# Reshaping a nanobody against kynureninase

The target, kynureninase from Gammaproteobacteria (possibly a single domain): MEVGVELQASADMTKVRDKSRRLGELFIQLVETHCEGMGFALASPRDAERRGSQVSFTHEHAYPIMQALIARNIIGDFRAPDILRFGFAPLYVRHVDIWDTVQALADIMTTGEWDKPQYKQRSAVT

The starting nanobody: DVQLVESGGGLVQPGGSLRLSCAASESNFSKYIFAWYRQGPGEQRELVAVILPNDMELYADSVKGRFTISRDNAKNMVYLLMSNLRPEDTAVYYCNRALGRPWGQGTQVTVSS

Modelled complex:
Amino acid sequence: MEVGVELQASADMTKVRDKSRRLGELFIQLVETHCEGMGFALASPRDAERRGSQVSFTHEHAYPIMQALIARNIIGDFRAPDILRFGFAPLYVRHVDIWDTVQALADIMTTGEWDKPQYKQRSAVT
Amino acid sequence: DVQLVESGGGLVQPGGSLRLSCAASESNFSKYIFAWYRQGPGEQRELVAVILPNDMELYADSVKGRFTISRDNAKNMVYLLMSNLRPEDTAVYYCNRALGRPWGQGTQVTVSS
Repeated sequence: MEVGVELQASADMTKVRDKSRRLGELFIQLVETHCEGMGFALASPRDAERRGSQVSFTHEHAYPIMQALIARNIIGDFRAPDILRFGFAPLYVRHVDIWDTVQALADIMTTGEWDKPQYKQRSAVT
Repeated sequence: DVQLVESGGGLVQPGGSLRLSCAASESNFSKYIFAWYRQGPGEQRELVAVILPNDMELYADSVKGRFTISRDNAKNMVYLLMSNLRPEDTAVYYCNRALGRPWGQGTQVTVSS
């Protein structure tokens, strides 16, 4: 579409918001289908308008799972007591990063990697 | 077992169009995310387009505005309509459900004058 500078700038902002919504939806659906039965539950609003740019899932072993992800250079955040939170900006350089994240999550669960002692260490300072 | 058969590739001139097809033997086809990928000579396989169960579409920047992904849940088919083709689009094109294995044989697209 050939548009003026003003209309093109408005369209660019709309496309950025659309991309953010679509990548979040992609991530949610990949986790729910590829990691089905592994104990993850969506903690963010399913409605993209209410969700913002981050997606959270609950898991009873969220902390060691997140530590295992971080050890694989997949950056997310743990929120006590049981939340894994993923920001979209670092995750959405390419679709491959979303694929890699969800595959790593599934691998961590199926191999039991999250259960390693180094990933369960929370407080070492007294 | 999931089997994927890509078809519709061929030799086309720059500016031309092709429609690729992907037949998937999948009992729950309508609930899966499908994607088209491509791999040029000596390159890594790269994502081209994604279609979600709710028909939401995602595209690589290099093909946005030129390629259209679609699905037909009644026929278990995924399509990629490619228009305004360029020599850089020359590759083997693969479809798969997201994170799916194994890969099919793919279909060759060659854009050459």

The site is mostly helical. One target stretch runs from R22 to H34, with greasy L26 and L30 among polar neighbours; another carries H95, W99, V102 and Q103. Swaps are always in the binder, numbered sequentially rather than by an antibody scheme. Every structure and binding change here is computed, not measured.

## Trial 1

Q: What happens with L to G at position 52 and L to F at position 99?

A: The pair is predicted to be deleterious. In CDR2, L52 rests on target E25 and L26; in CDR3, L99 nestles among target L30, H34, W99, V102 and Q103. The variant has no reliable pose, so neither swap can be singled out.

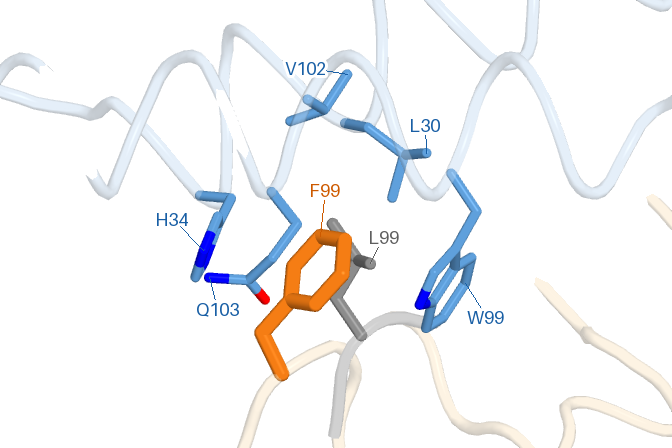
L to F at position 99 near target L30, H34 and W99, with old side chain gray, new orange and target blue. Dashes in these pictures mark polar contacts in a single prediction; a bond that most other predictions lack is treated as absent in the text.

## Trial 2

Q: How about L to M at position 52 with L to T at position 58?

A: The prediction is deleterious, and the placement is uncertain. CDR2's L58 lies against target R22 and L26, which small, polar threonine may cover poorly.

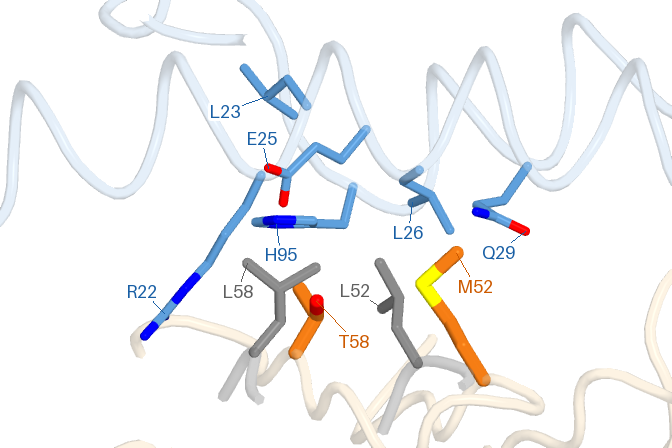
L to M at position 52 and L to T at position 58, near target R22, E25 and L26.

## Trial 3

Q: Suppose we take N to S at position 54 and L to Y at position 58?

A: These are predicted to be deleterious. N54 only grazes target E25, while tyrosine brings a ring and hydroxyl to leucine's greasy contact. Without a trustworthy pose, the cause stays open.

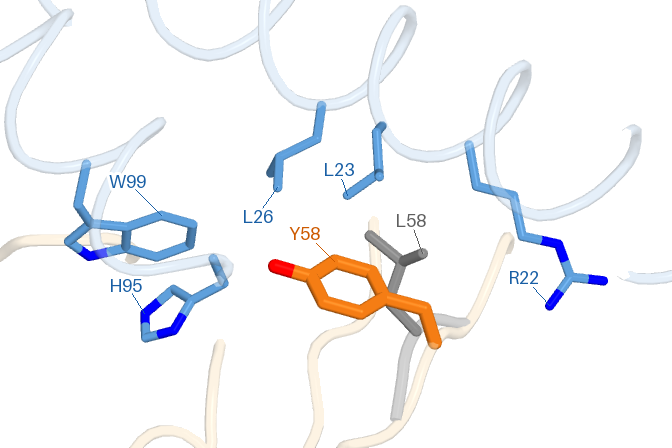
L to Y at position 58, overlaid on the earlier pose near target R22 and L26.

## Trial 4

Q: And L to Y at position 58 with A to W at position 98?

A: A strongly deleterious effect is predicted. CDR3's small A98 touches target W99, and tryptophan may crowd that spot, though no dependable pose confirms it.

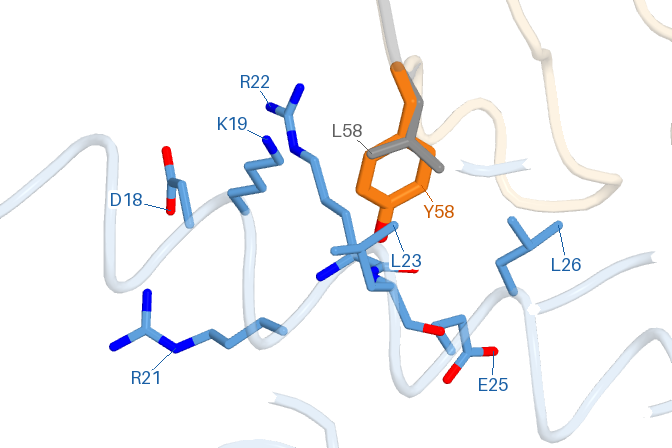
L to Y at position 58, overlaid on the earlier pose near target R22, L23 and L26.

## Trial 5

Q: What follows from L to K at position 52 and P to N at position 53?

A: Together they are predicted to be strongly deleterious. Lysine brings charge near target L26, and asparagine replaces a rigid proline resting on target Q29. Either could unsettle CDR2; no convincing pose emerges.

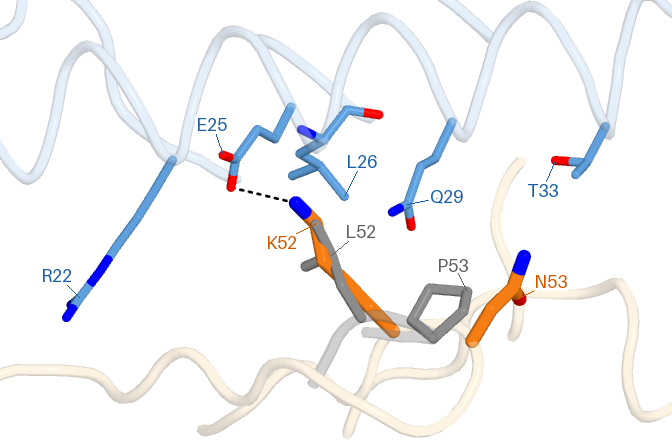
L to K at position 52 and P to N at position 53, near target E25, L26 and Q29.

## Trial 6

Q: What does L to E at position 99 do alone?

A: It is predicted to be deleterious. The pose is unresolved, but burying a carboxylate among target L30, W99 and V102 would plausibly cost water contacts with little in return.

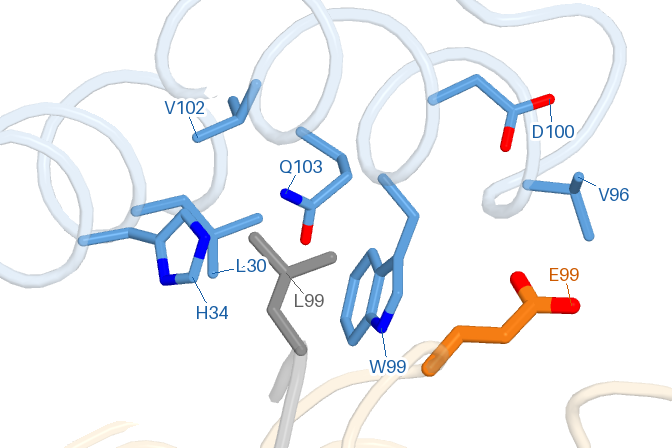
L to E at position 99, overlaid on the earlier pose near target L30, W99 and V102.

## Trial 7

Q: Now take P to Q at position 53 with L to F at position 99. What results?

A: The pair is predicted to be strongly beneficial and becomes the running best. Q53 keeps proline's contact with target Q29 and adds a backbone hydrogen bond, while binder N54 also bonds to Q29. F99 fills leucine's hydrophobic pocket. Since F99 also appears in trial 1, its partner swap evidently matters.

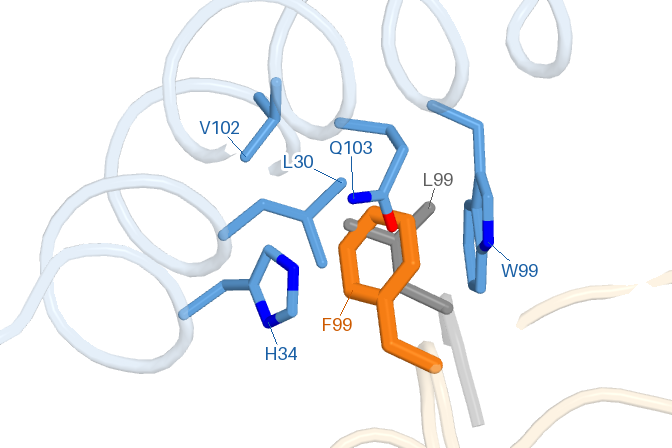
L to F at position 99, among target L30, H34, W99, V102 and Q103.

## Trial 8

Q: What about Q to R at position 53 and N to K at position 54?

A: This is predicted to be deleterious. R53 preserves the contacts with target Q29, but K54 loses asparagine's hydrogen bond there. That loss may outweigh a new salt bridge from binder K31 to target E36.

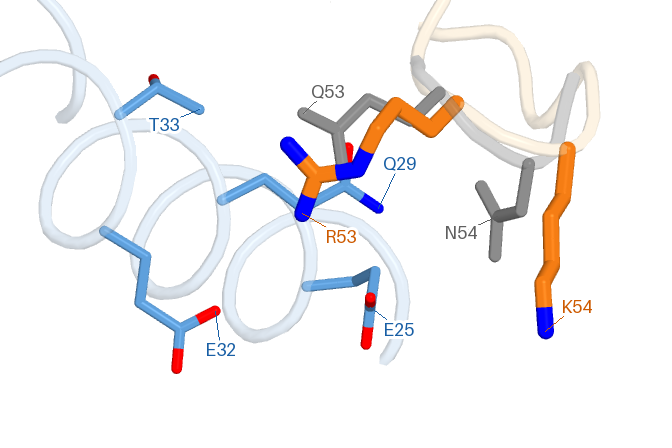
Q to R at position 53 and N to K at position 54, near target Q29 and E32.

## Trial 9

Q: And Q to R at position 53 with L to F at position 58?

A: The prediction is beneficial, and both swaps enter the running best. R53 adds hydrogen bonding to target Q29 and a salt bridge to E32. F58 retains leucine's packing on target R22, L26 and H95, though not L23. Binder A98 also gains a backbone bond to target H34. We cannot divide the credit.

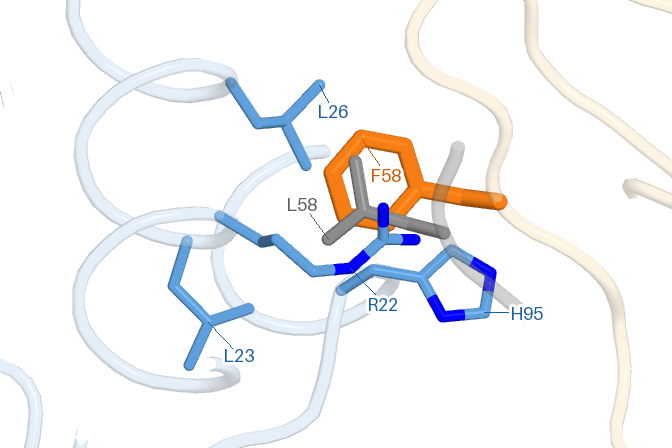
L to F at position 58, beside target R22, L26 and H95.

## Trial 10

Q: How does F to V at position 58 fare?

A: It is predicted to be strongly deleterious. Valine keeps target H95 but loses R22 and L26. Being hydrophobic is apparently insufficient here; the side chain also needs reach.

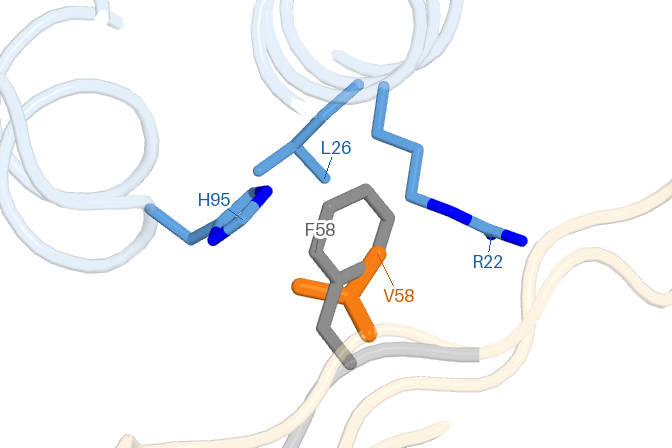
F to V at position 58, with target R22, L26 and H95.

## Trial 11

Q: What comes of L to Y at position 52 and A to V at position 98?

A: The predicted effect is strongly deleterious. L52 fits against target E25, L26 and Q29, and A98 against H34 and W99. Both replacements are bulkier, so crowding is plausible, but no reliable pose shows it.

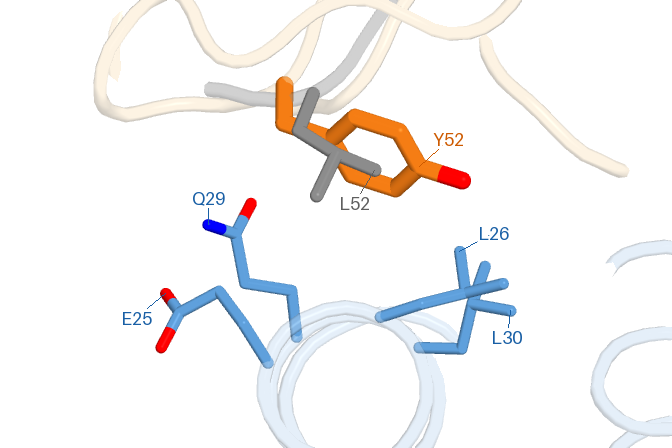
L to Y at position 52, near target E25, L26 and Q29.

## Trial 12

Q: What about L to T at position 52 by itself?

A: It is predicted to be neutral, so leucine stays. Threonine keeps target Q29 while releasing E25 and L26, suggesting those contacts are dispensable in this design.

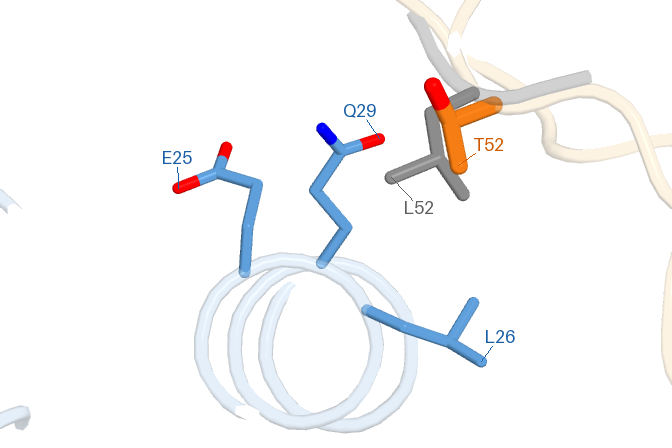
L to T at position 52, with target E25, L26 and Q29.

## Trial 13

Q: Consider K to V at position 31 and V to R at position 50. What happens?

A: They are predicted to be strongly deleterious. CDR1 position 31 merely brushes target T33 either way. R50 still touches target W99 and adds a hydrogen bond to H95, but binder A35 and L47 lose W99. The long, charged arginine probably disturbs that hydrophobic cluster.

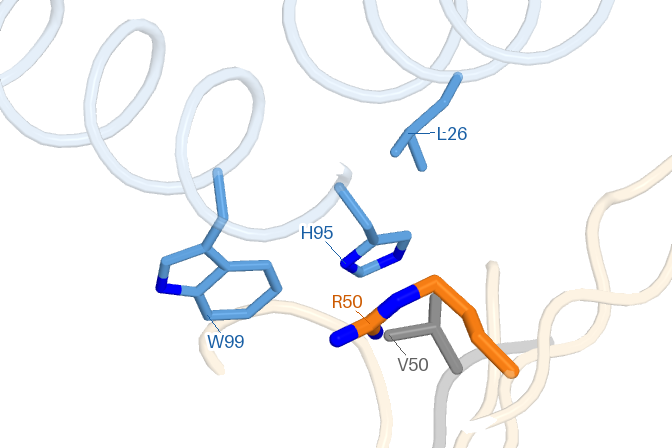
V to R at position 50, beside target H95 and W99.

## Trial 14

Q: How do R to H at position 53 and A to W at position 98 perform?

A: A strongly deleterious result is predicted. H53 holds target Q29 but loses the salt bridge to E32. W98 gives up target W99 and the backbone bond to H34, and binder F99 slips off target L30. Both swaps could contribute.

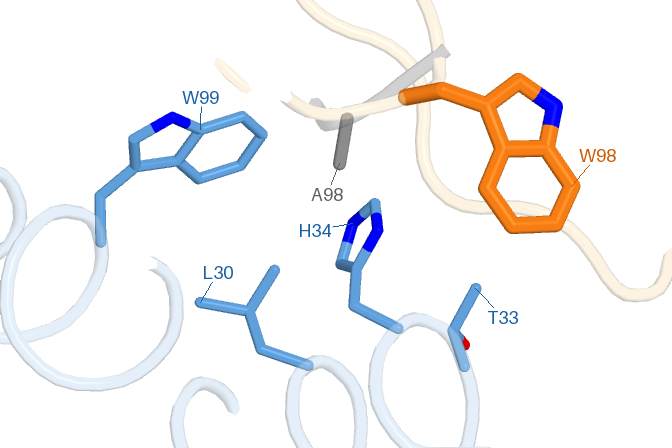
A to W at position 98, near target L30, H34 and W99.

## Trial 15

Q: What if we make A to S at position 98 and F to L at position 99?

A: The pair is predicted to be neutral and is not kept. Both new residues hydrogen-bond to target H34, and leucine retains the pocket contacts except L30. A small residue followed by a hydrophobic one seems adequate.

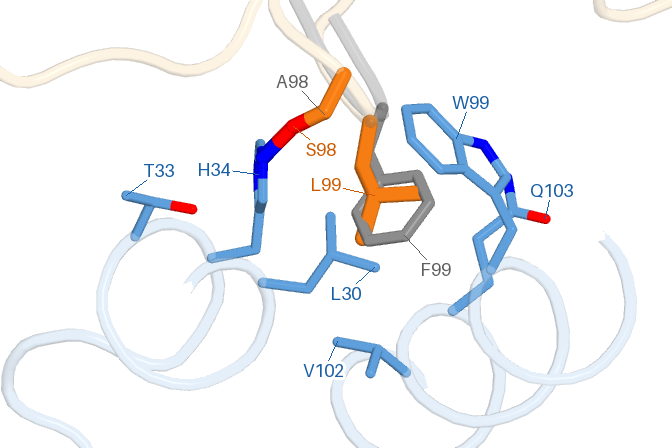
A to S at position 98 and F to L at position 99, near target H34 and W99.

## Trial 16

Q: What does F to P at position 58 do?

A: The swap is predicted to be strongly deleterious. Proline touches target L26 and H95 but loses R22, as does the backbone hydrogen bond from binder E57. Proline's short ring and constrained backbone may both be responsible.

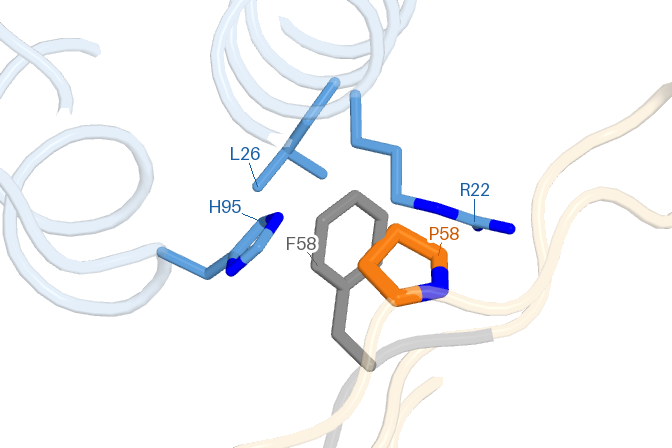
F to P at position 58, with target R22, L26 and H95.

## Trial 17

Q: And M to L at position 56 with F to K at position 99?

A: The prediction is deleterious. L56 keeps methionine's contacts with target R22 and E25. K99 gains a backbone bond to target H34 but abandons the rest of the pocket. Recalling trial 6, we can infer that charge suits this pocket poorly.

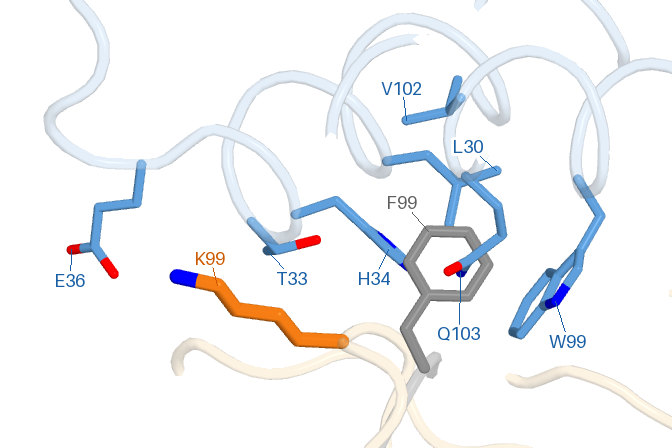
F to K at position 99, near target L30, H34, W99 and V102.

## Trial 18

Q: What is the effect of A to G at position 98?

A: It is predicted to be beneficial and joins the running best. Glycine loses the backbone bond to target H34 and only skims H34 and W99. Meanwhile, framework Y37 hydrogen-bonds to target W99, and binder R53 reaches target T33 but nears like-charged R46. Extra room or flexibility may help, though contacts alone do not explain the gain.

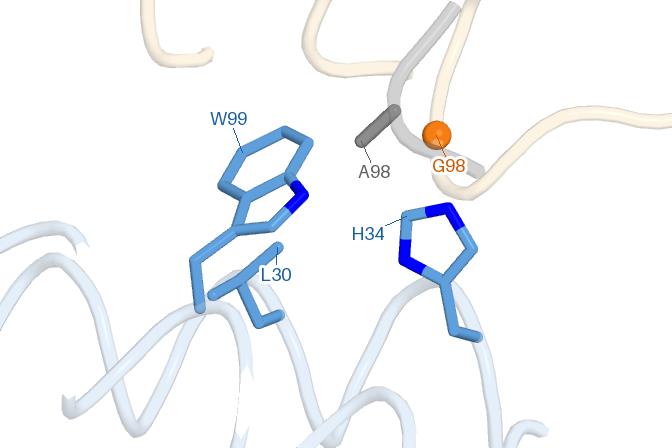
A to G at position 98, near target H34 and W99.

## Trial 19

Q: How does I to W at position 33 turn out?

A: It is predicted to be strongly deleterious. This CDR1 residue keeps target Q29 and L30 and adds T33 and W99. However, binder Y37 loses its hydrogen bond to target W99, and binder R97 its backbone bond to H34. The large ring probably displaces its neighbours.

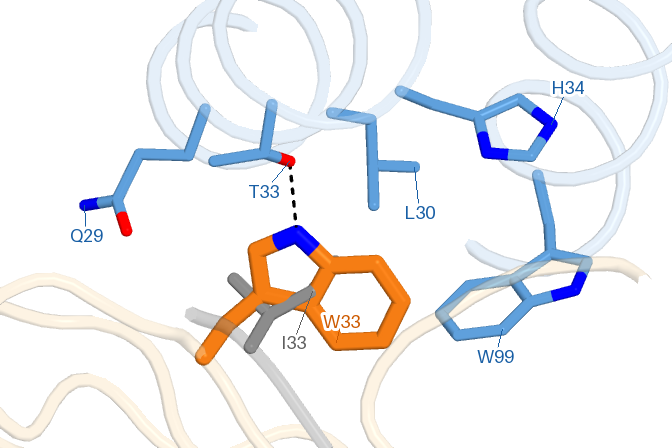
I to W at position 33, among target Q29, L30, T33 and W99.

## What this target wants

The overall best comes from trial 18 and is predicted to bind far better than the start: DVQLVESGGGLVQPGGSLRLSCAASESNFSKYIFAWYRQGPGEQRELVAVILRNDMEFYADSVKGRFTISRDNAKNMVYLLMSNLRPEDTAVYYCNRGFGRPWGQGTQVTVSS

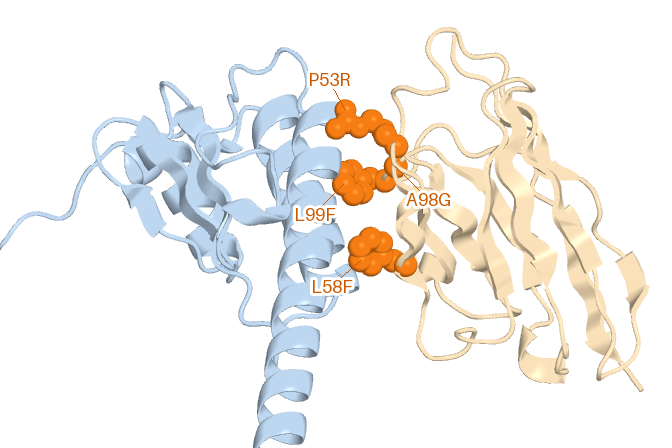
The final complex, target pale blue and binder pale orange, with changed side chains as orange spheres.

The design carries R53, F58, G98 and F99. The predictions favor a sizeable hydrophobic residue, F or L, at binder position 99, in the pocket by target H34, W99 and V102. They favor F at position 58, spanning target R22, L26 and H95. At the polar edge, binder R53 and N54 hydrogen-bond to target Q29, with R53 also pairing with E32.

Elsewhere, the predictions favor restraint: glycine at binder position 98, modest hydrophobic residues at 33 and 50, and L or T at 52, leaving framework Y37 and L47 against target W99. They argue against charge at binder position 99, V or P at 58 and tryptophan at 33, and, from paired swaps only, against bulk at 98 and arginine at 50.